Antibody Fv substitutions against a Dyadobacter sorting domain protein

The target is the secretion system C-terminal sorting domain-containing protein from Dyadobacter sp. 50-39.

Target sequence (residues carry no prefix): MAVVGIEEQETAAPATDLFVSPNPNSGQFEVSFYLNKGEAAVLSVLDMRGNAHFRQTLSGEGIHRQKISLSNIPSGTYLVQIKRESGSTSTRTIILK

Starting Fv (heavy chain H:, light chain L:, each numbered sequentially): VH: EVQLQQSGTVLARPGASVKMSCEASGYTGTDYVFHWVKQRPGQGLEWIGAIFPQTGETSYIQKFKGKAKLTAVTSTTSVYMELSSLTNEDSAVYYCTLVDVDTRDSYWGQGTLVTVSA VL: EIVLTQSPVTLSVTPGDSVSLSCRASRDVRKYLHWFQQTSHESPRLLIKYASTRASGIPSRFSGSGSGTDFTLSINSVETEDFGMYFCQQTFASYATFGGGTKLEIK

A model of the two together, with the target as the first chain:
Amino acid sequence: MAVVGIEEQETAAPATDLFVSPNPNSGQFEVSFYLNKGEAAVLSVLDMRGNAHFRQTLSGEGIHRQKISLSNIPSGTYLVQIKRESGSTSTRTIILK
Amino acid sequence: EVQLQQSGTVLARPGASVKMSCEASGYTGTDYVFHWVKQRPGQGLEWIGAIFPQTGETSYIQKFKGKAKLTAVTSTTSVYMELSSLTNEDSAVYYCTLVDVDTRDSYWGQGTLVTVSA
Amino acid sequence: EIVLTQSPVTLSVTPGDSVSLSCRASRDVRKYLHWFQQTSHESPRLLIKYASTRASGIPSRFSGSGSGTDFTLSINSVETEDFGMYFCQQTFASYATFGGGTKLEIK
Repeated sequence: MAVVGIEEQETAAPATDLFVSPNPNSGQFEVSFYLNKGEAAVLSVLDMRGNAHFRQTLSGEGIHRQKISLSNIPSGTYLVQIKRESGSTSTRTIILK
Repeated sequence: EVQLQQSGTVLARPGASVKMSCEASGYTGTDYVFHWVKQRPGQGLEWIGAIFPQTGETSYIQKFKGKAKLTAVTSTTSVYMELSSLTNEDSAVYYCTLVDVDTRDSYWGQGTLVTVSA
Repeated sequence: EIVLTQSPVTLSVTPGDSVSLSCRASRDVRKYLHWFQQTSHESPRLLIKYASTRASGIPSRFSGSGSGTDFTLSINSVETEDFGMYFCQQTFASYATFGGGTKLEIK
């Protein structure tokens, strides 16, 4: 039988499934990701010293666009993670200036 | 039970390099980072740097940039530290620690003793 | 780099005494200050996270306070297993640093 969804993944580049813009940034950025029906996830922003700077549980099918504002924290490398209830985790490095 | 198992004692000569390992078992969290810490005999703790095994991203305190190199096996909780251009000042116990960012609890390995002598 | 100065360097007490250990940061570290205990030849263990929150499994006789540059670890009624080294750590900067430590020893 034919494989479907070939052309429908025109932007679904689901290989990353997590997008952060702008990057680098000064603490103001937007995180975009998709949740499947019935799926919940935890969005977090971490630093390399083991501190969490943002954490929120999100649910609801569709594209989520979360605006995040971090202030008064040092420049450097931070990680944005989406942890899905399915167990999958998507991670993106961000650079704060 | 979370356990961090570090590789065994290293005897090395000045100028050599050494690579040591750390593996966490029993850890089921997803938001975590590994740190490496140096402790010379009878002295305090020195933070060396950190690695996110999820991405391979590293960070070091200035003193250890170029001295220490942290690596990880992607999709595992196995991390490594390589120390280069060894001198007597590098003789110490080296700890790895896993920091769970959700709880901020930390788990420590038993330490790896490195002795540098001519 | 951020320097953490711990005082006193050594504190001699009798079991049952209550004590306070000081950690002073050279710069504002907010509440990103943690306390560790190292007894005998063992690995350090976390006692207090984010200045004032006890880590899992830590007895209530341990408490922490402070923010910014001045931090205190308090041990209410010291027990024999409490003797050893205590280190503070800041994690605010793009790197972490430890204080020089306070040795808690039996009088």

Every structure here, and every verdict on whether binding rises, falls or holds, is computed rather than measured.

1. The first design combines H:Ala50Val + H:Thr58Trp in CDR-H2. H:Ala50 rests against the target's Met48, which H:Thr58 only grazes. Compared with the starting parent, it is predicted to bind far more weakly. No reliable complex emerges. Both side chains grow, so crowding around Met48 is plausible, but neither can be blamed alone.

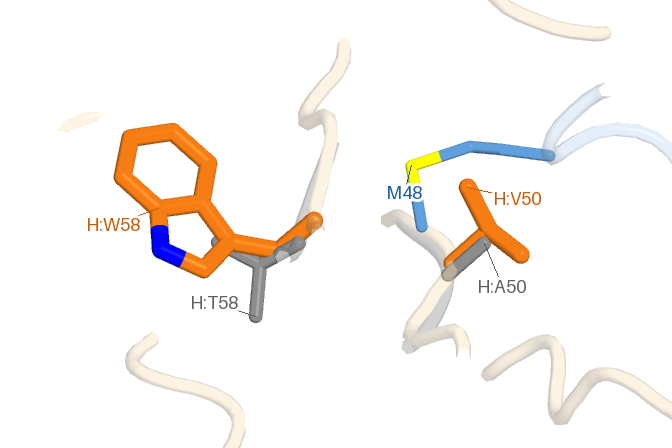
H:Ala50Val + H:Thr58Trp overlaid on the parent's pose beside Met48, with old side chains gray, new ones orange and target residues blue. Throughout, dashed lines are the polar contacts of just the one model drawn; the text follows the consensus of the predictions, so the two can differ.

2. H:Thr58Leu alone changes the threonine at the edge of Met48. The predicted consequence for complex formation is a loss. Leucine makes hardly more contact than threonine did. Nearby, H:Glu57 picks up Leu79 and Thr93, while H:Arg104 trades its hydrogen bond to the Gly50 backbone for packing. These shifts do not clearly explain the drop.

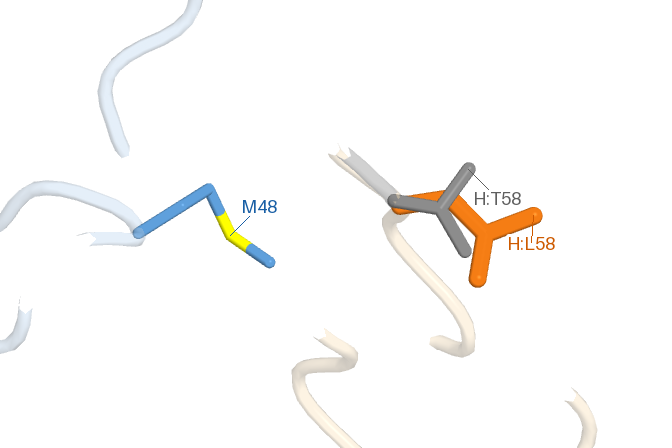
H:Thr58Leu next to the target's Met48.

3. H:Val101Pro alters a CDR-H3 residue that lies against Leu46, Gly50, Asn51 and Ala52. In the model, the binder is left about as sticky as before, so the parent stays. Proline keeps only Leu46, while H:Phe52 reaches Thr91 and L:Tyr50 hydrogen-bonds to Asn51. Either Leu46 is the contact that matters here, or the gains elsewhere offset the losses.

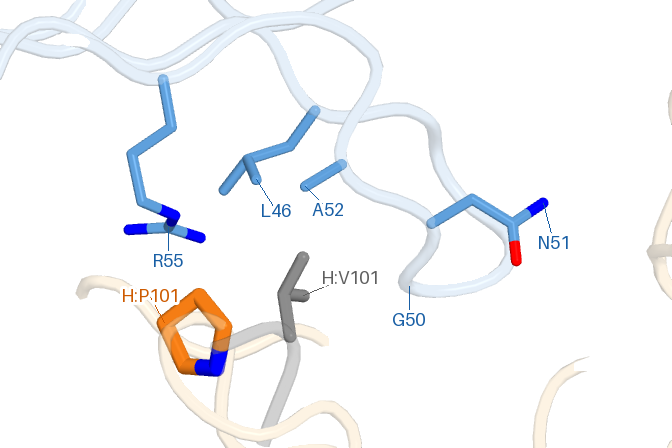
H:Val101Pro with target residues Leu46, Gly50, Asn51, Ala52 and Arg55.

4. H:Phe52Pro + L:Thr91Gln involves both chains. The phenylalanine covers Leu46, Asp47, Met48 and Leu79, and the CDR-L3 threonine leans on Arg49 and hydrogen-bonds to Asn51. This design is predicted to underperform the parent badly, and it has no dependable pose. Taking an aromatic ring off a hydrophobic patch is a likely cost, though the longer glutamine may contribute.

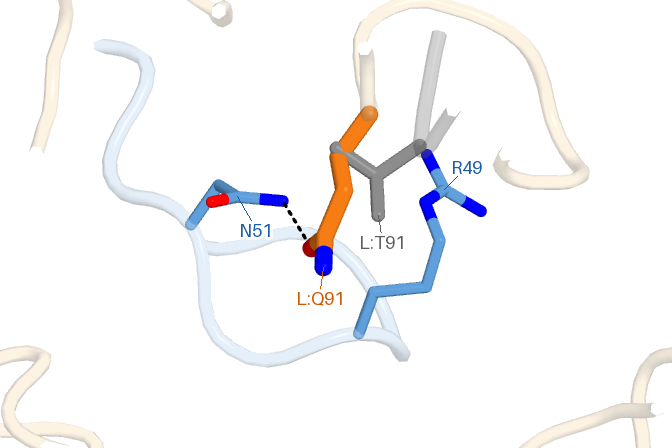
L:Thr91Gln near the target's Arg49 and Asn51.

5. H:Phe52Tyr + L:Ala93Gly changes the same phenylalanine and an alanine whose backbone hydrogen-bonds to Arg49. Against the parent, predicted binding is tighter, and this becomes the new parent. Tyrosine contacts Met48, Leu79 and Thr91 and adds a hydrogen bond to Gln81. Glycine keeps the Arg49 bond, the backbones of L:Thr91 and L:Ser94 join in, and L:Ser94 also bonds to the Ser75 backbone. The added hydroxyl, a loop that settles more easily around Arg49, or both could be responsible.

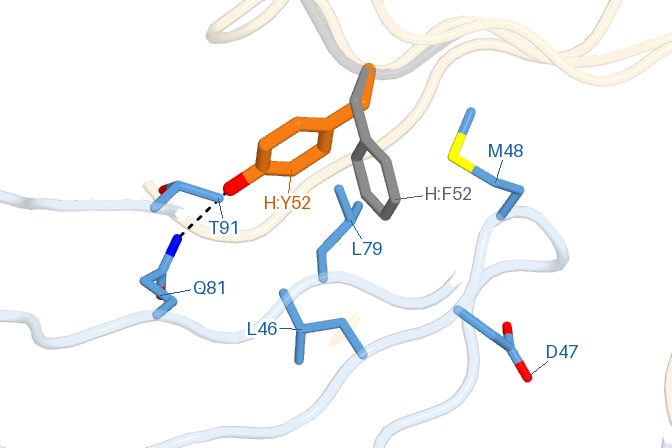
H:Phe52Tyr among target residues Leu46, Asp47, Met48, Leu79, Gln81 and Thr91.

6. L:Thr91Asp replaces a threonine that bonds to Arg49 and Asn51 through its backbone and to Asn51 through its side chain. The computed effect on binding is essentially nil, and threonine is retained. Aspartate preserves the backbone bond to Arg49 and the side-chain bond to Asn51, suggesting that another small polar residue can do this job.

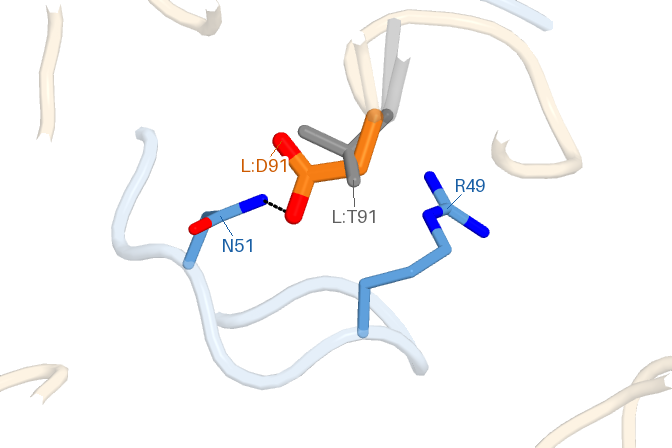
L:Thr91Asp with the target's Arg49 and Asn51.

7. Next is H:Val101Leu + L:Arg30Leu. The valine touches Leu46 and the Gly50 to Ala52 stretch, and the CDR-L1 arginine lies against Asn72 and bonds to its backbone. The pair makes the modelled binder far less sticky. L:Leu30 has no lasting contact, while H:Leu101 keeps Leu46 and Gly50 and bonds to Arg55 through its backbone. The H:Tyr52 bond to Gln81 and the H:Asp31 salt bridge to Arg55 disappear. Losing the Asn72 anchor could hurt, as could extra bulk in CDR-H3.

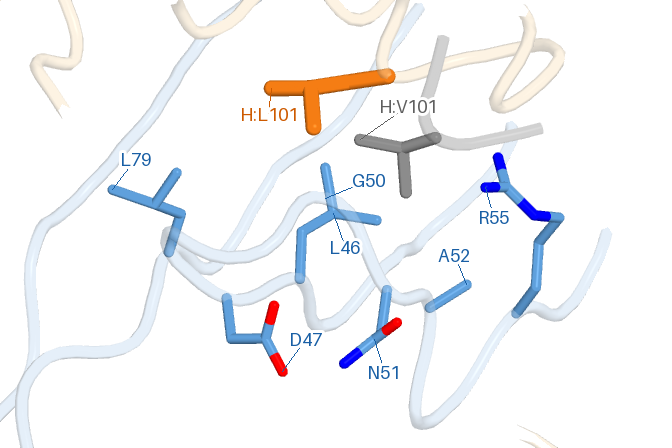
H:Val101Leu amid target residues including Leu46, Gly50, Asn51, Ala52 and Arg55.

8. H:Ala50Lys puts a long, charged side chain where alanine meets Met48. It is expected to fall far short of the parent. The Fv adopts a different pose, with the lysine forming a salt bridge to Asp17. The original arrangement probably cannot accommodate that much length and charge, which would fit the earlier result involving valine if space here is tight.

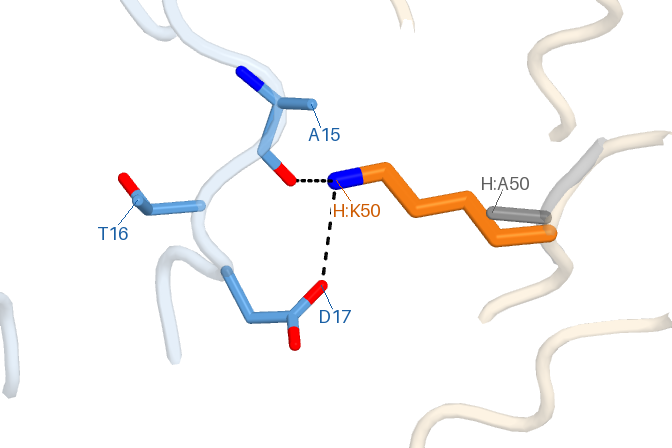
H:Ala50Lys near the target's Ala15, Thr16 and Asp17, with the parent overlaid on the new pose.

9. H:Glu57Arg + L:Gly93Ser reverses a charge and adds a small side chain. The glutamate lies across Met48, Thr77 and Thr93, hydrogen-bonding to the last, and the glycine backbone holds Arg49. Relative to the parent, predicted binding is far weaker. With no trustworthy pose, the cause is open: arginine may fit the glutamate's site poorly, or serine may disturb CDR-L3.

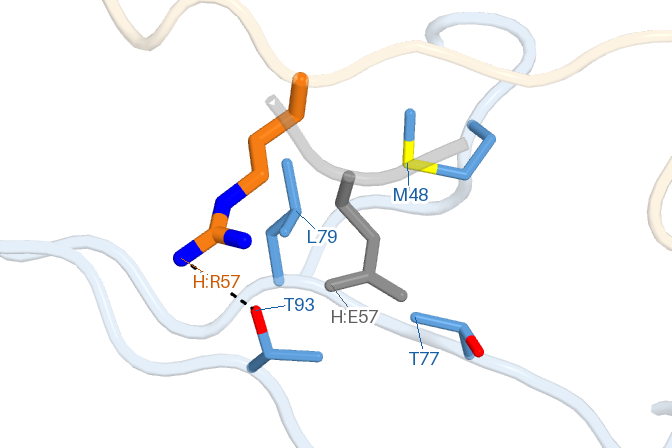
H:Glu57Arg with target residues Met48, Thr77, Leu79 and Thr93.

10. L:Thr91Val swaps the hydroxyl that bonds to Asn51 for a methyl group. The result is a predicted loss in binding. The backbone bonds to Arg49 and Asn51 survive, but the side-chain bond goes, along with light-chain packing against Asn72 and Pro74. Since valine is about threonine's size and aspartate was tolerated, the polar contact with Asn51 probably matters.

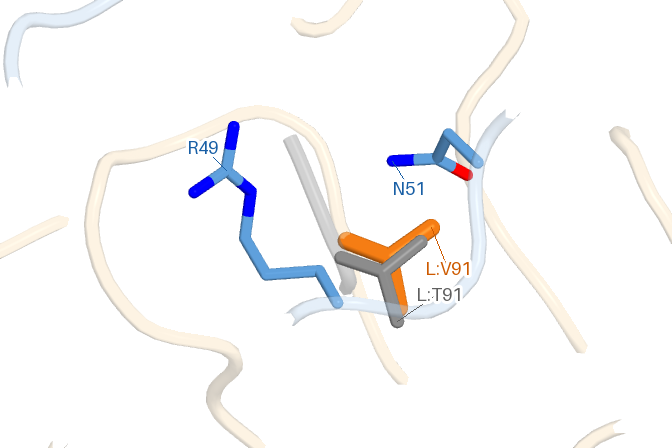
L:Thr91Val beside the target's Arg49 and Asn51.

11. H:Asp102Ser + L:Gly93Val changes a CDR-H3 aspartate, salt-bridged to Arg55 and Lys83, and the glycine that bonds to Arg49. By prediction, the binder becomes much less sticky, and no convincing complex forms. Serine cannot make salt bridges, and branched valine may restrict the loop around Arg49. Either could account for the drop.

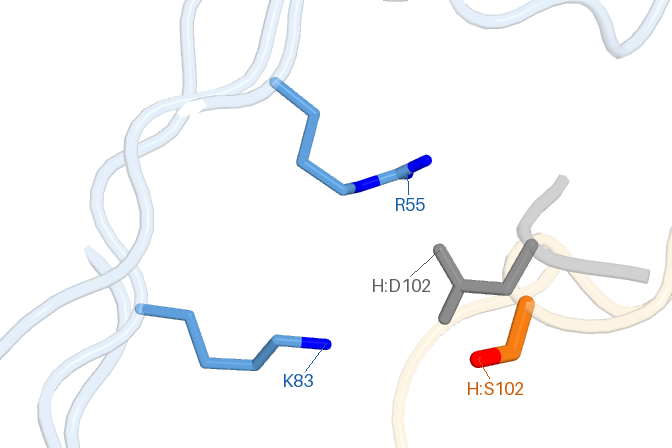
H:Asp102Ser overlaid on the parent's pose, with the target's Arg55 and Lys83.

12. In H:Thr55Asp + L:Ser94Ile, the outgoing threonine sits against the target's Thr91, and the serine bonds to Arg49 and the Ser75 backbone. This design is computed to trail the parent by a wide margin, and its pose is unresolved. Isoleucine lacks the hydroxyl for the Ser75 bond, while aspartate brings charge to a packing contact, so both are suspects.

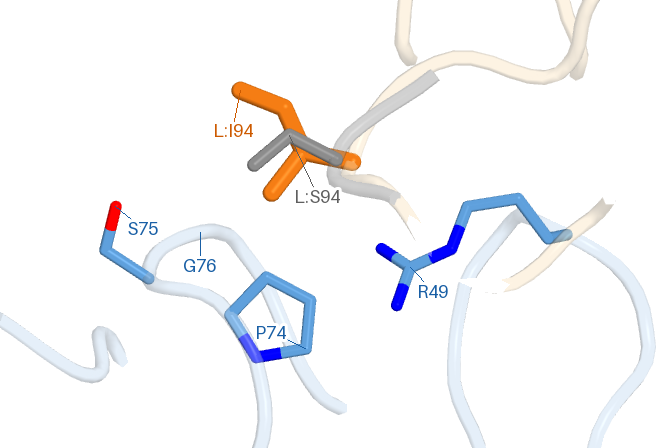
L:Ser94Ile overlaid on the parent's pose, with the target's Arg49, Pro74, Ser75 and Gly76.

13. H:Val33Phe enlarges a CDR-H1 residue that only brushes Asp47, Met48 and Gly50. Set against the parent, it is predicted to bind more tightly, and it is carried forward. The ring settles onto Met48, Gly50 and Leu79. Several polar contacts also rearrange, but the same shifts accompanied L:Thr91Asp without benefit. That points to the filling of a largely hydrophobic gap as the source of the gain.

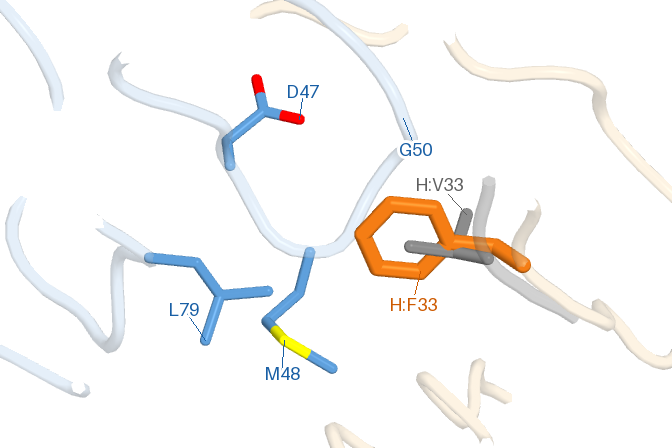
H:Val33Phe with target residues Asp47, Met48, Gly50 and Leu79.

14. L:Tyr32Pro replaces a CDR-L1 tyrosine that contacts Asn51 and His53 and hydrogen-bonds to the histidine. It makes no real difference to predicted complex formation, so tyrosine stays. Proline touches only Asn51, and H:Arg104 loses its bonds to Arg49 and Asn51, while H:Glu57 gains one to Thr93 and L:Arg30 packs against Asn72. The His53 contact seems dispensable, or at least easily compensated.

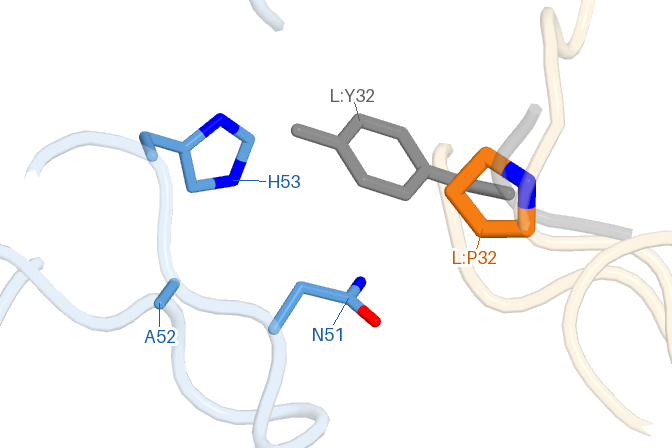
L:Tyr32Pro near the target's Asn51, Ala52 and His53.

15. H:Gln54Leu + L:Ser94Trp alters a glutamine that skims Gln81, Thr89 and Thr91, plus the serine that bonds to Arg49 and Ser75. Together they leave the binder less sticky in the model. Leucine scarcely reaches Thr89. Tryptophan keeps the backbone bond to Arg49 and rests on Pro74, but gives up the Ser75 bond, and L:Tyr50 loses its bond to Asn51. The added packing may not repay those losses, although the leucine could also be at fault.

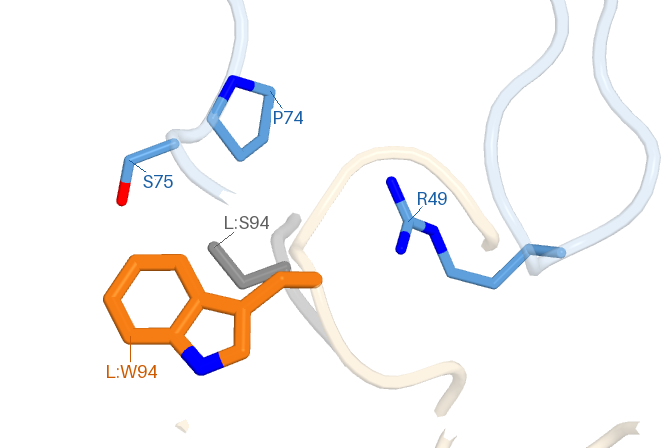
L:Ser94Trp with the target's Arg49, Pro74 and Ser75.

16. H:Asp31Asn + H:Arg104Gln turns charged residues into neutral amides. The aspartate hydrogen-bonds to Gln81 and pairs with Lys83, and the arginine bonds to Asn51 and the Arg49 backbone. This design is predicted to outperform the parent and takes its place. Asparagine keeps Gln81 without the salt bridge, glutamine bonds to the Gly50 backbone, and H:Glu57 bonds to Thr93. The contacts alone do not explain the gain. Amides may be cheaper to bury, or removing a positive charge near Arg49 may ease repulsion.

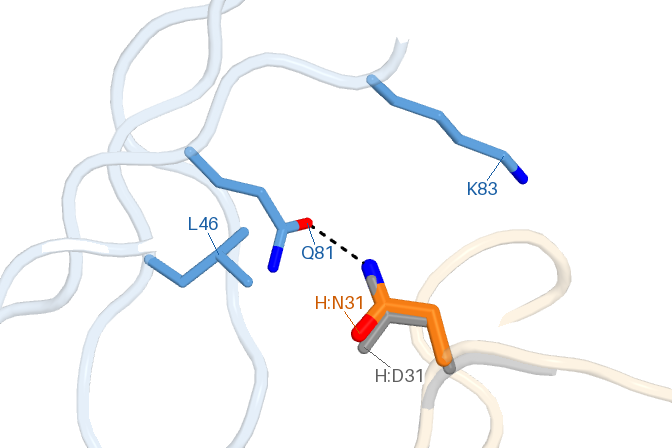
H:Asp31Asn beside the target's Leu46, Gln81 and Lys83.

17. H:Glu57Ile + L:Ser94Tyr changes the glutamate that touches Met48 and Thr77 and bonds to Thr93, along with the serine that bonds to Arg49 and Ser75. Versus the parent, expected binding is weaker. Isoleucine retains only Met48. Tyrosine keeps the backbone bond to Arg49 and lies against Ser75 and Gly76. Each position gives up a side-chain hydrogen bond, a plausible cost in either case.

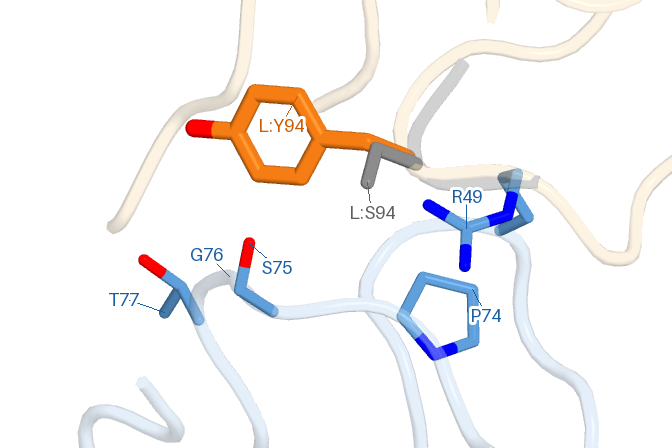
L:Ser94Tyr with target residues Arg49, Pro74, Ser75, Gly76 and Thr77.

The best overall is design 16, which carries H:Asp31Asn + H:Val33Phe + H:Phe52Tyr + H:Arg104Gln + L:Ala93Gly. It is predicted to bind far better than the starting Fv, and its interface is modelled with confidence.

Final sequence: VH: EVQLQQSGTVLARPGASVKMSCEASGYTGTNYFFHWVKQRPGQGLEWIGAIYPQTGETSYIQKFKGKAKLTAVTSTTSVYMELSSLTNEDSAVYYCTLVDVDTQDSYWGQGTLVTVSA VL: EIVLTQSPVTLSVTPGDSVSLSCRASRDVRKYLHWFQQTSHESPRLLIKYASTRASGIPSRFSGSGSGTDFTLSINSVETEDFGMYFCQQTFGSYATFGGGTKLEIK

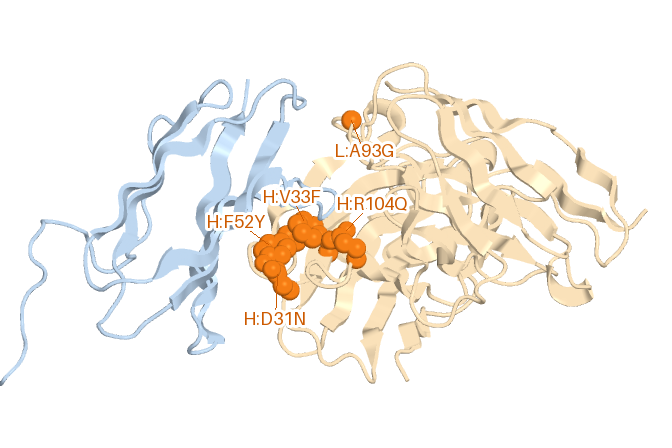
The whole final complex, with the target pale blue, the binder pale orange and the side chains that differ from the start as orange spheres.

The predictions favor a binder that grips the target's Met48 to Ala52 loop and covers the neighboring strands. On the heavy chain, that means aromatics over the Met48 and Leu79 patch: H:Phe33, whose benefit was seen on its own, and H:Tyr52, which also reaches Gln81. H:Ala50 is best kept small, and a compact valine or proline at H:101 serves against Leu46. H:Glu57 supplies both packing and a bond to Thr93. Neutral amides at H:31 and H:104 are favored as a pair.

On the light chain, the models favor a CDR-L3 backbone that surrounds Arg49 with hydrogen bonds from L:91 through L:94. That goes with a small polar side chain at L:91 for Asn51, glycine at L:93, and serine at L:94 for the Ser75 backbone, though the last two were only varied alongside other substitutions. L:32 tolerates losing its aromatic ring.

The clearest things to avoid are lysine at H:50, leucine at H:58 and valine at L:91. Paired substitutions also argue, less directly, against bulk at L:93 or L:94 and against giving up the H:52 ring, H:Glu57, H:Asp102 or L:Arg30. Extra hydrophobic bulk is predicted to pay where it fills the gap over Met48 and Leu79, whereas designs that traded a side-chain hydrogen bond for it fared worse.